Design review of a nanobody against ICEBs1 excisionase

The target was the ICEBs1 excisionase from Eubacteriales, a protein of the kind that helps a mobile DNA element leave the chromosome. Its site combined nonpolar and charged side chains on helices with residues in adjoining loops.

Target sequence: MTGFIRAKEVCELLQCSSAMAYRIIARLNKELESKGYITISGRISKDYLCERMGIKNEQQRGTDSDDQTRHEAD

Starting nanobody sequence: QVQLVESGGGLVQAGDSLRLSCAASGLTNDGYVMGWFRQAPGREREFVASIFLGSGVTYGTDSVKGRFAISRDNAKNTMYLQMNSLKPEDTAVYYCAAIDLLGPDGPKDYWGQGTQVTVSS

Modelled complex:
Amino acid sequence: MTGFIRAKEVCELLQCSSAMAYRIIARLNKELESKGYITISGRISKDYLCERMGIKNEQQRGTDSDDQTRHEAD
Amino acid sequence: QVQLVESGGGLVQAGDSLRLSCAASGLTNDGYVMGWFRQAPGREREFVASIFLGSGVTYGTDSVKGRFAISRDNAKNTMYLQMNSLKPEDTAVYYCAAIDLLGPDGPKDYWGQGTQVTVSS
């Protein structure tokens, strides 16, 4: 699980101002709270931010007959 | 209220270029990520490239690195995907998306209808 990031890391990812980064974090957390998740003010999961931006981690875990099946050790 | 209309798809030969366009209307702020996603038959929709409108920073998946370039024309509210050196593996329906990260009730996604790109050998 990717850790939580703060406005500074969001600024680096989006090349935006701190004010913009805090606004985005607040909106993402509002969405998560509406889904019943517990959030931390001023923090957001990096994975969630990337998912919500549409940016997937392009990790392929094998390509047998089931592209969505992971051969998961963990 | 946000509407996206893709164009520019078609049938081309391997090695050819295409330029996809996405005309956007109703954009209300600069907190949008606009991007291109594609879905080949039998596969999940996958990220191709995107641009954050607040800064112009771009992102792109490794499989198209160096071949595809995302850009925008702010005067026309139009985003482009320049696709060069096309391969049969690039065959897919390409979707334009806009993601309002500053939506008042949380982020909100908007999708176009998709445009078919077919690359023959």
């Amino acid at each position: 699980m990717t850790g939580f990031i703060r406005a500074k890391e969001v600024c680096e990812l989006l090349q935006c101002s701190s004010a913009m980064a805090y606004r985005i974090i607040a909106r993402l957390n509002k969405e998560l709270e509406s889904k019943g998740y517990i959030t931390i003010s001023g923090r957001i999961s990096k994975d969630y931010l990337c998912e919500r931006m549409g940016i997937k981690n392009e990790q392929q875990r094998g390509t047998d007959s089931d592209d969505q099946t992971r051969h998961e050790a963990d | 209220q946000v509407q996206l209309v893709e164009s520019g798809g078609g049938l081309v030969q391997a090695g050819d270029s295409l330029r996809l366009s996405c005309a956007a209307s109703g954009l209300t702020n600069d907190g949008y990520v606009m991007g291109w996603f594609r879905q080949a038959p039998g596969r999940e929709r996958e990220f191709v490239a995107s641009i954050f409108l607040g800064s112009g920073v771009t992102y792109g998946t490794d499989s198209v690195k160096g071949r595809f370039a995302i850009s925008r024309d702010n005067a026309k509210n139009t985003m482009y995907l320049q696709m060069n050196s096309l391969k049969p593996e690039d065959t897919a329906v390409y979707y334009c998306a806009a993601i309002d990260l500053l939506g008042p009730d949380g982020p909100k996604d908007y999708w176009g209808q998709g445009t078919q790109v077919t690359v023959s050998s």

All structures and outcomes were computed, and none was tested in the laboratory. Each candidate was made from the best design up to that point, called the parent sequence. Numbering is sequential along each chain and follows no antibody scheme; CDR1, CDR2 and CDR3 are the binder's variable loops.

Candidate 1. Alanine was put in place of Val33, a CDR1 residue that rested against target Met53. Predicted binding diminished. Alanine made no lasting contact with the target, although binder Tyr59 gained one with target Leu13. Valine's additional methyl groups were probably needed to reach the methionine.

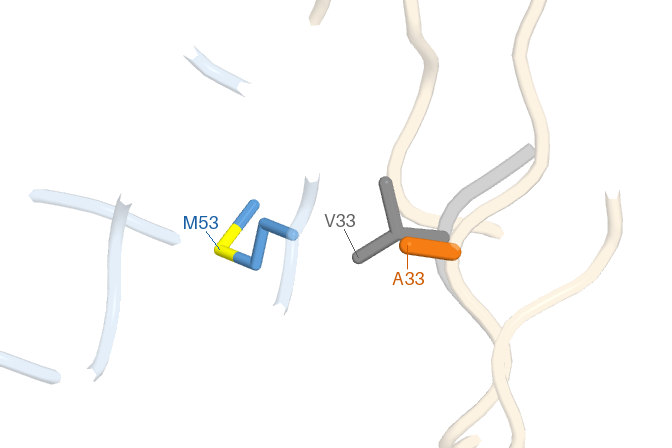
Alanine in place of Val33 near target Met53, with the old side chain gray, the new one orange and the target residue blue. Here and below, any dashes link polar atoms that lie close in one sampled model; only those that persist from model to model count as bonds in the text.

Candidate 2. Lysine went in place of Ile99 in CDR3, which only grazed target Arg52 and Met53. In the model, this rendered the binder stickier toward the target, and the mutation was carried forward. Lys99 lay against target Met53 and Gly54, while target Arg52 gained contact with binder Leu101 and a hydrogen bond to the backbone of binder Asp100. Lysine's longer reach may have seated the loop better. That apparently outweighed lost backbone hydrogen bonds at binder Leu102 and Pro104, lost contact between binder Phe52 and target Ile24, and the approach of binder Asp62 to the similarly charged target Glu58.

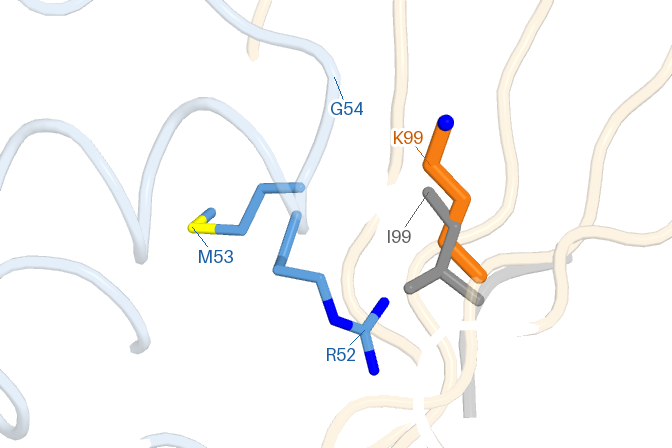
Lysine in place of Ile99, with target Arg52, Met53 and Gly54.

Candidate 3. Asparagine was tried in place of Ser55 in CDR2, which hydrogen-bonded to the backbone of target Leu14 and touched Gln15. The modelled complex appeared far less stable than that of the parent sequence. No reliable binding arrangement emerged. A position so close to the target backbone may have had little room for an amide.

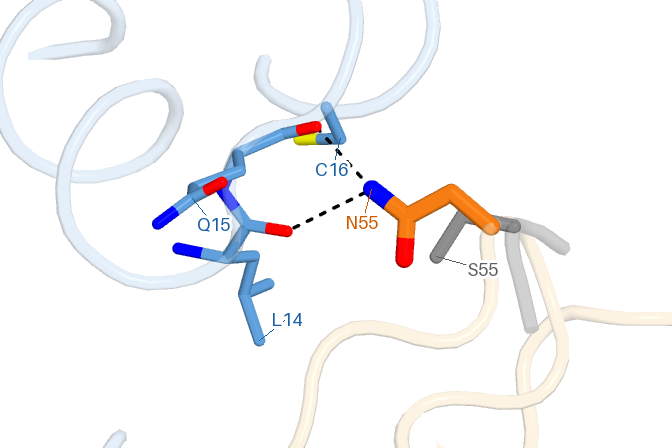
Asparagine in place of Ser55, with target Leu14, Gln15 and Cys16.

Candidate 4. The mutation was glutamine in place of Pro107, which sat in CDR3 against target Glu31 and Arg52. This variant was predicted to bind about equally well and was not adopted. Glutamine kept the Glu31 contact, and binder Asp109 formed a salt bridge with target Arg52, perhaps offsetting the packing lost there.

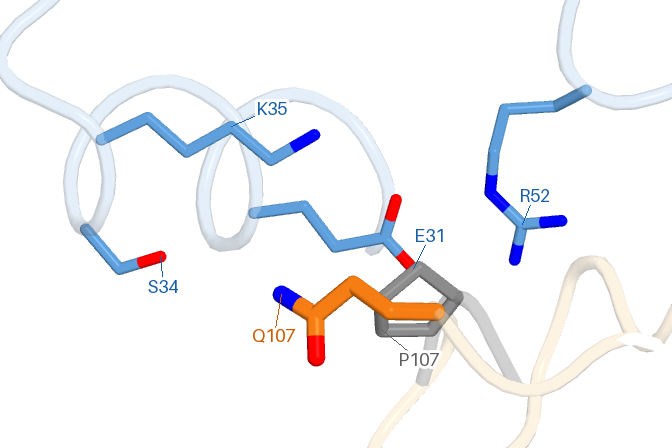
Glutamine in place of Pro107, with target Glu31, Ser34, Lys35 and Arg52.

Candidate 5. Glycine in place of Ser55 changed the residue that bonded to the target's Leu14 backbone and leaned on its Gln15. Computed binding weakened. Glycine only brushed target Leu14, Gln15 and Cys16. Binder Phe52 regained target Ile24, but binder Leu101 left target Met53. Removing the hydroxyl and its hydrogen bond was the likely cost.

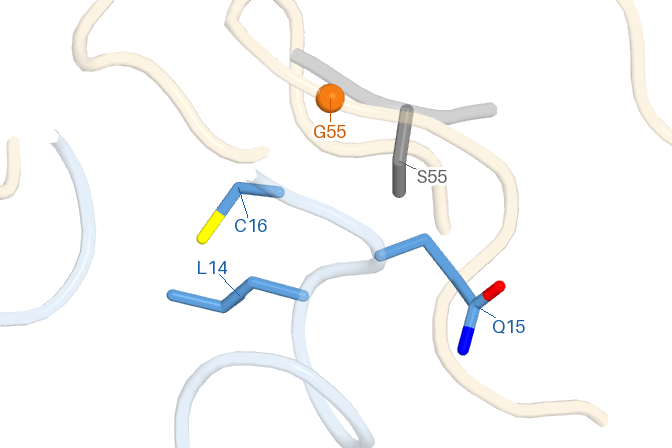
Glycine in place of Ser55, with target Leu14, Gln15 and Cys16.

Candidate 6. Tryptophan went in place of Ser50, a CDR2 residue in marginal contact with target Met53 and Ile55. By prediction, this made the binder far less sticky. It could not be placed on the target with confidence. The position may have depended on serine's particular size and hydroxyl, which a large indole could not mimic.

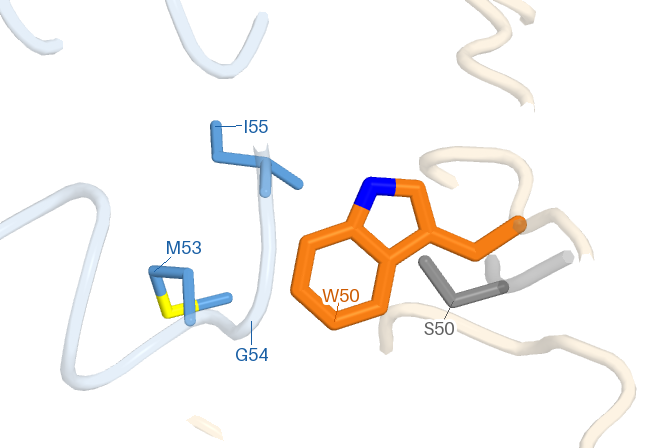
Tryptophan in place of Ser50, with target Met53, Gly54 and Ile55.

Candidate 7. Arginine was put in place of Leu102 in CDR3, which lay against target Arg23 and Ile24. Carrying this mutation, the predicted complex appeared much less stable. Its geometry was too uncertain to assign contacts. Leucine's shape probably suited this patch, and a positive charge near target Arg23 and Arg27 may have added repulsion.

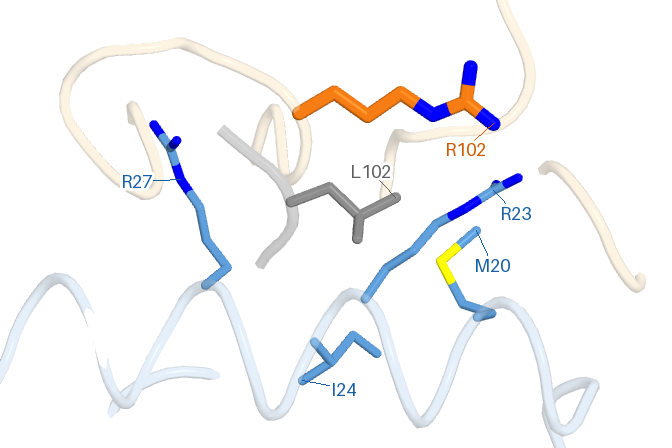
Arginine in place of Leu102, with target Met20, Arg23, Ile24 and Arg27.

Candidate 8. Tyrosine was tried in place of Ser55, the binder's link to the backbone of target Leu14 and to Gln15. The variant was expected to bind far worse. No dependable docking was found. Tyrosine also has a hydroxyl, but its ring probably held that group much too far out to reproduce serine's bond.

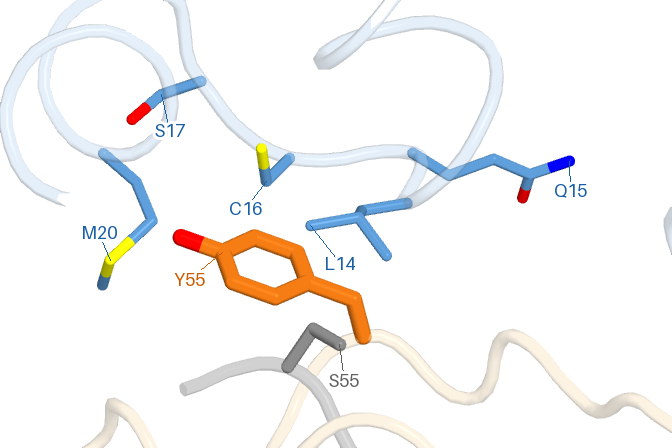
Tyrosine in place of Ser55, with target Leu14, Gln15, Cys16, Ser17 and Met20.

Candidate 9. Valine went in place of Leu102, which contacted target Arg23 and Ile24. Predicted binding fell sharply. Valine kept both contacts, but binder Lys99 and Leu101 lost target Met53, and binder Phe37 lost target Gly54. Target Arg52 gained a salt bridge with binder Asp109 but also lay near the positive Lys99. The shorter side chain, branched next to the backbone, may have shifted CDR3.

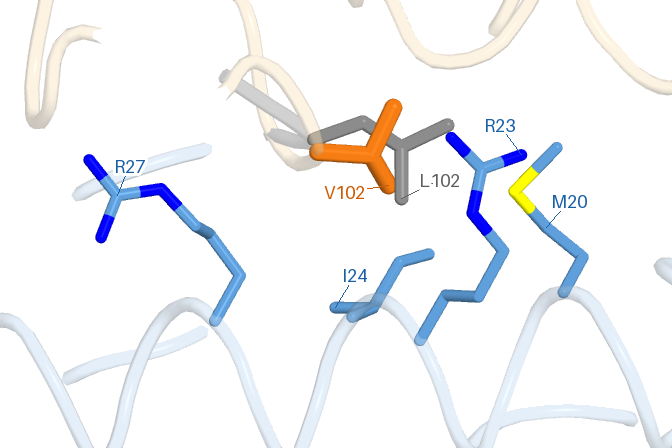
Valine in place of Leu102, with target Met20, Arg23, Ile24 and Arg27.

Candidate 10. The mutation was tyrosine in place of Pro107, a neighbour of target Glu31 and Arg52. In the model, it left the binder much less sticky. Tyrosine touched Glu31 and made a backbone hydrogen bond to it, and binder Asp109 paired with Arg52. However, binder Lys99 and Leu101 both came away from target Met53, suggesting that accommodating the ring displaced the loop.

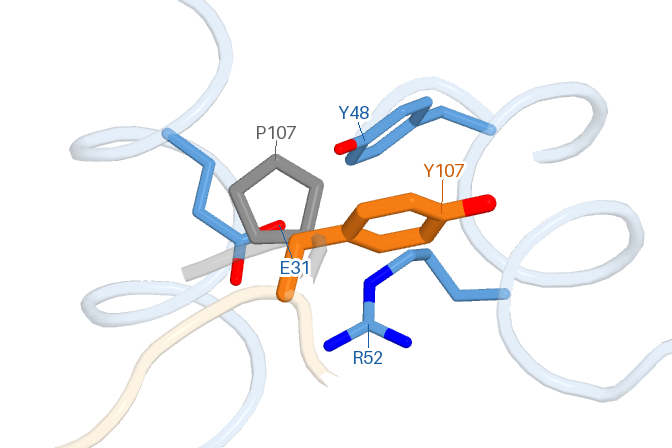
Tyrosine in place of Pro107, with target Glu31, Tyr48 and Arg52.

Candidate 11. Glycine was put in place of Ser50, which scarcely reached target Met53 and Ile55. The computed complex appeared far less stable than that of the parent sequence, with no trustworthy orientation. Serine's faint contacts did not explain this. Since both larger and smaller residues fared badly, it may have supported the binder's own structure.

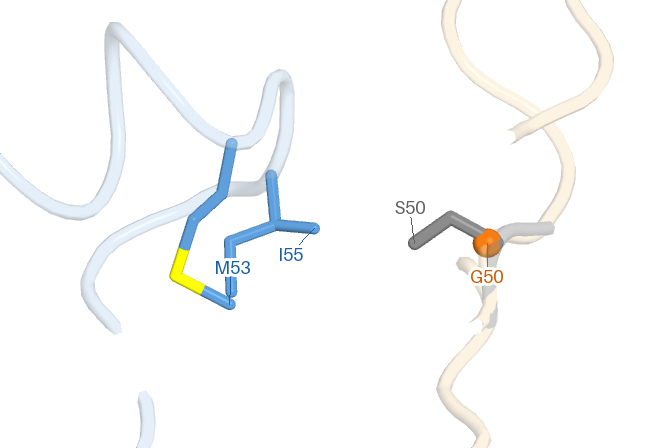
Glycine in place of Ser50, overlaid on the parent sequence's pose, with target Met53 and Ile55.

Candidate 12. Serine was tried in place of Gly106 in CDR3, whose backbone hydrogen-bonded to target Arg52. The variant was predicted to bind worse. Serine lost that bond and only skimmed target Arg27, while binder Lys99 and Leu101 lost target Met53. New links from binder Asp105 to Arg27 and binder Asp109 to Arg52 did not compensate. Glycine probably allowed a turn that serine adopted less readily.

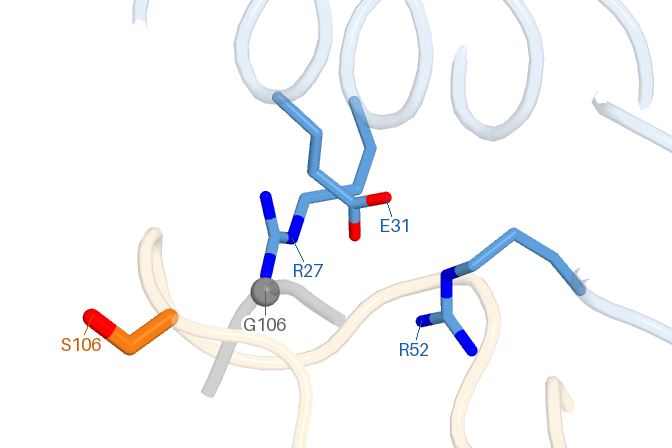
Serine in place of Gly106, with target Arg27, Glu31 and Arg52.

Candidate 13. Alanine went in place of Gly103, a CDR3 residue in light contact with target Arg27. Predicted binding was enhanced, and Ala103 joined Lys99 in the parent sequence. Alanine itself still only grazed Arg27, but the backbone of binder Leu102 recovered its hydrogen bond to that arginine, and binder Phe52 regained target Ile24. Meanwhile, target Arg52 lost its bond to binder Asp100 and lay near the like charge of Lys99. The methyl group may have acted indirectly, steadying a useful loop shape.

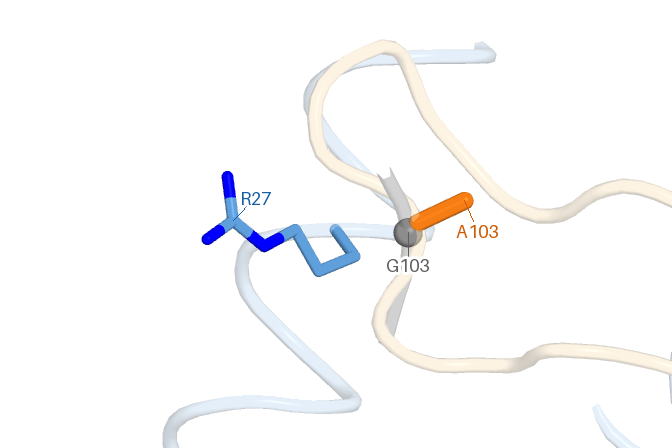
Alanine in place of Gly103, with target Arg27.

Candidate 14. Serine was put in place of Asp30 in CDR1, which just reached target Met20. The modelled binder was about as sticky as before, and the parent sequence was retained. Serine's contact was equally faint, suggesting that the charge here mattered little. Binder Asp62 no longer sat close to target Glu58, without evident benefit.

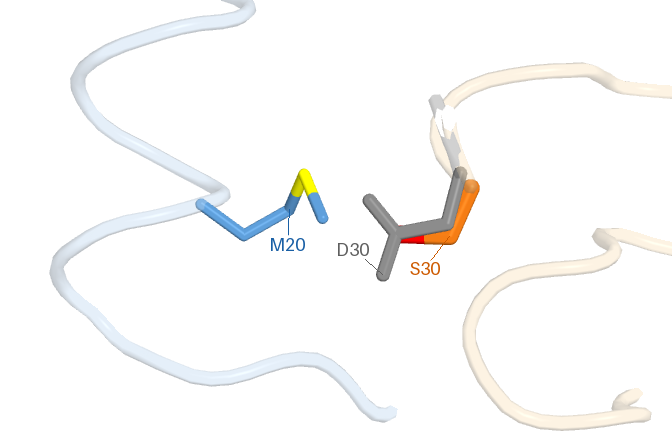
Serine in place of Asp30, with target Met20.

Candidate 15. Phenylalanine was tried in place of Asp30, at the same glancing contact with target Met20. With this mutation, the predicted complex appeared far less stable. The ring found no consistent partner on the target, and the contacts did not explain so large a decline. An exposed nonpolar group may have been unfavorable in this loop.

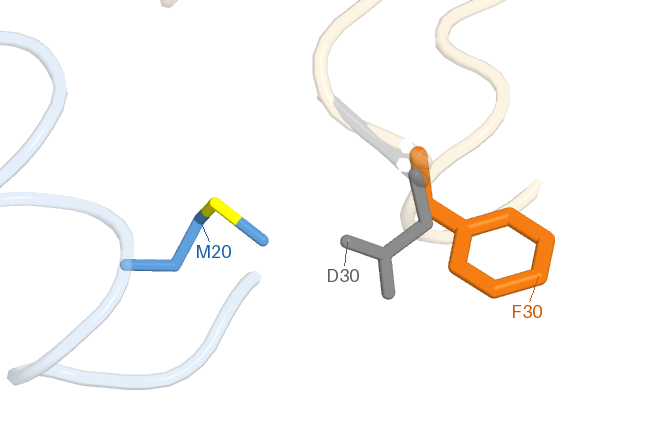
Phenylalanine in place of Asp30, with target Met20.

Candidate 16. Glutamate in place of Asp30 lengthened the acidic side chain that brushed target Met20. The variant was computed to bind about equally well and was not carried forward. Glutamate touched Met20 just as lightly, consistent with a peripheral position that tolerated polar residues of different lengths.

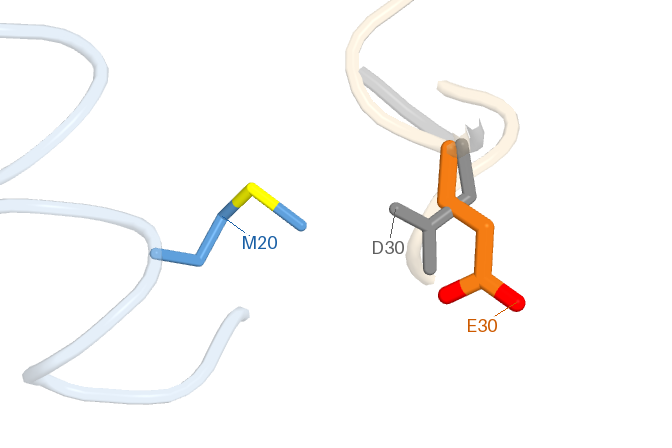
Glutamate in place of Asp30, with target Met20.

Candidate 17. Isoleucine went in place of Pro107, which now rested against target Arg27, Leu28 and Glu31 and made a backbone hydrogen bond to Arg52. Predicted binding was greatly diminished. Isoleucine touched Leu28, Glu31 and Arg52 but lacked that bond. Binder Phe52 also lost target Ile24, and binder Pro104 lost its bond to target Lys30, though binder Asp62 moved clear of target Glu58. Since glutamine had been tolerated earlier, awkward bulk seemed a likelier cause than loss of the proline ring alone.

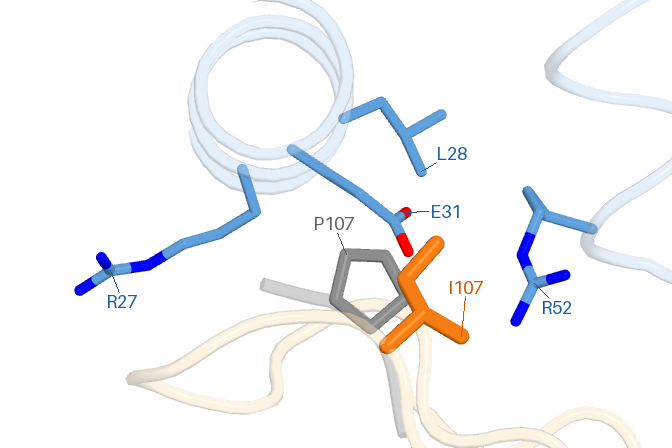
Isoleucine in place of Pro107, with target Arg27, Leu28, Glu31 and Arg52.

Candidate 18. Tryptophan was put in place of Tyr59 in CDR2, which hydrogen-bonded to the backbone of target Leu13 and lay against Met53 and Ile55. In the prediction, this rendered the binder less sticky. Tryptophan contacted target Leu13, Leu14, Met53 and Ile55 but made no hydrogen bond. Broader packing apparently could not replace a well-positioned hydroxyl.

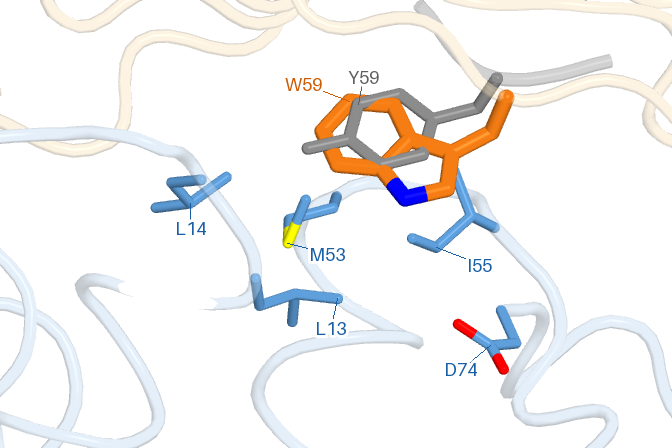
Tryptophan in place of Tyr59, with target Leu13, Leu14, Met53 and Ile55.

Candidate 19. The mutation was glutamate in place of Phe52, whose CDR2 ring nestled against target Leu14, Met20 and Ile24. The variant was predicted to bind far worse. No convincing complex was obtained. A carboxylate probably could neither cover this nonpolar patch nor offset the cost of shedding its water there.

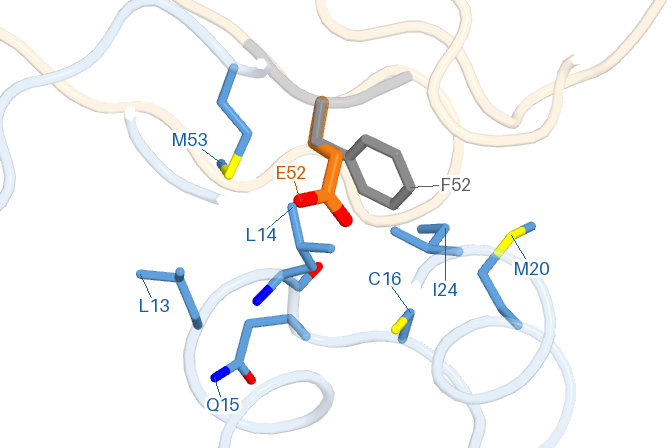
Glutamate in place of Phe52, overlaid on the parent sequence's pose, with target residues including Leu14, Met20 and Ile24.

The best design was candidate 13, carrying lysine in place of Ile99 and alanine in place of Gly103. It was predicted to bind far better than the starting nanobody, and its interface was modelled with confidence.

Final sequence: QVQLVESGGGLVQAGDSLRLSCAASGLTNDGYVMGWFRQAPGREREFVASIFLGSGVTYGTDSVKGRFAISRDNAKNTMYLQMNSLKPEDTAVYYCAAKDLLAPDGPKDYWGQGTQVTVSS

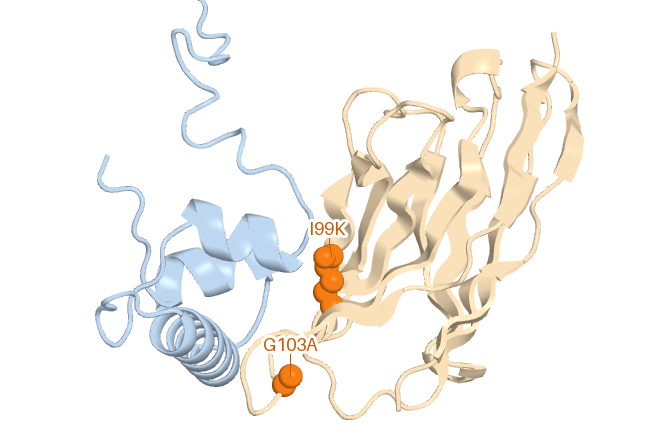
The whole final complex, with the target pale blue, the binder pale orange and the Lys99 and Ala103 side chains as orange spheres.

The predictions favored a binder that covered the target's nonpolar surface closely. Binder Val33, Tyr59, Lys99 and Leu101 surrounded target Met53, with the long lysine preferred to isoleucine. The binder's aromatic Phe52 and aliphatic Leu102 covered target Met20 and Ile24, and its framework Phe37 and Phe47, neither of them varied, met target Gly54 and Ile55. Hydrogen bonds to the target backbone were best served by a small serine at binder position 55 and tyrosine at 59.

In CDR3, the models favored alanine at 103, glycine at 106 and proline at 107, where glutamine was also tolerated. Binder Asp105 and Asp109 formed salt bridges with target Lys30 and Arg52, although gaining the latter never rescued a candidate that lost packing around Met53. Binder position 30 accepted each polar residue tried, whereas position 50 did best with serine. The predictions argued against a shorter side chain at binder position 33, charge at 52 or 102, valine at 102, added bulk at 50, 55 or 59, and large hydrophobic residues at 30 or 107.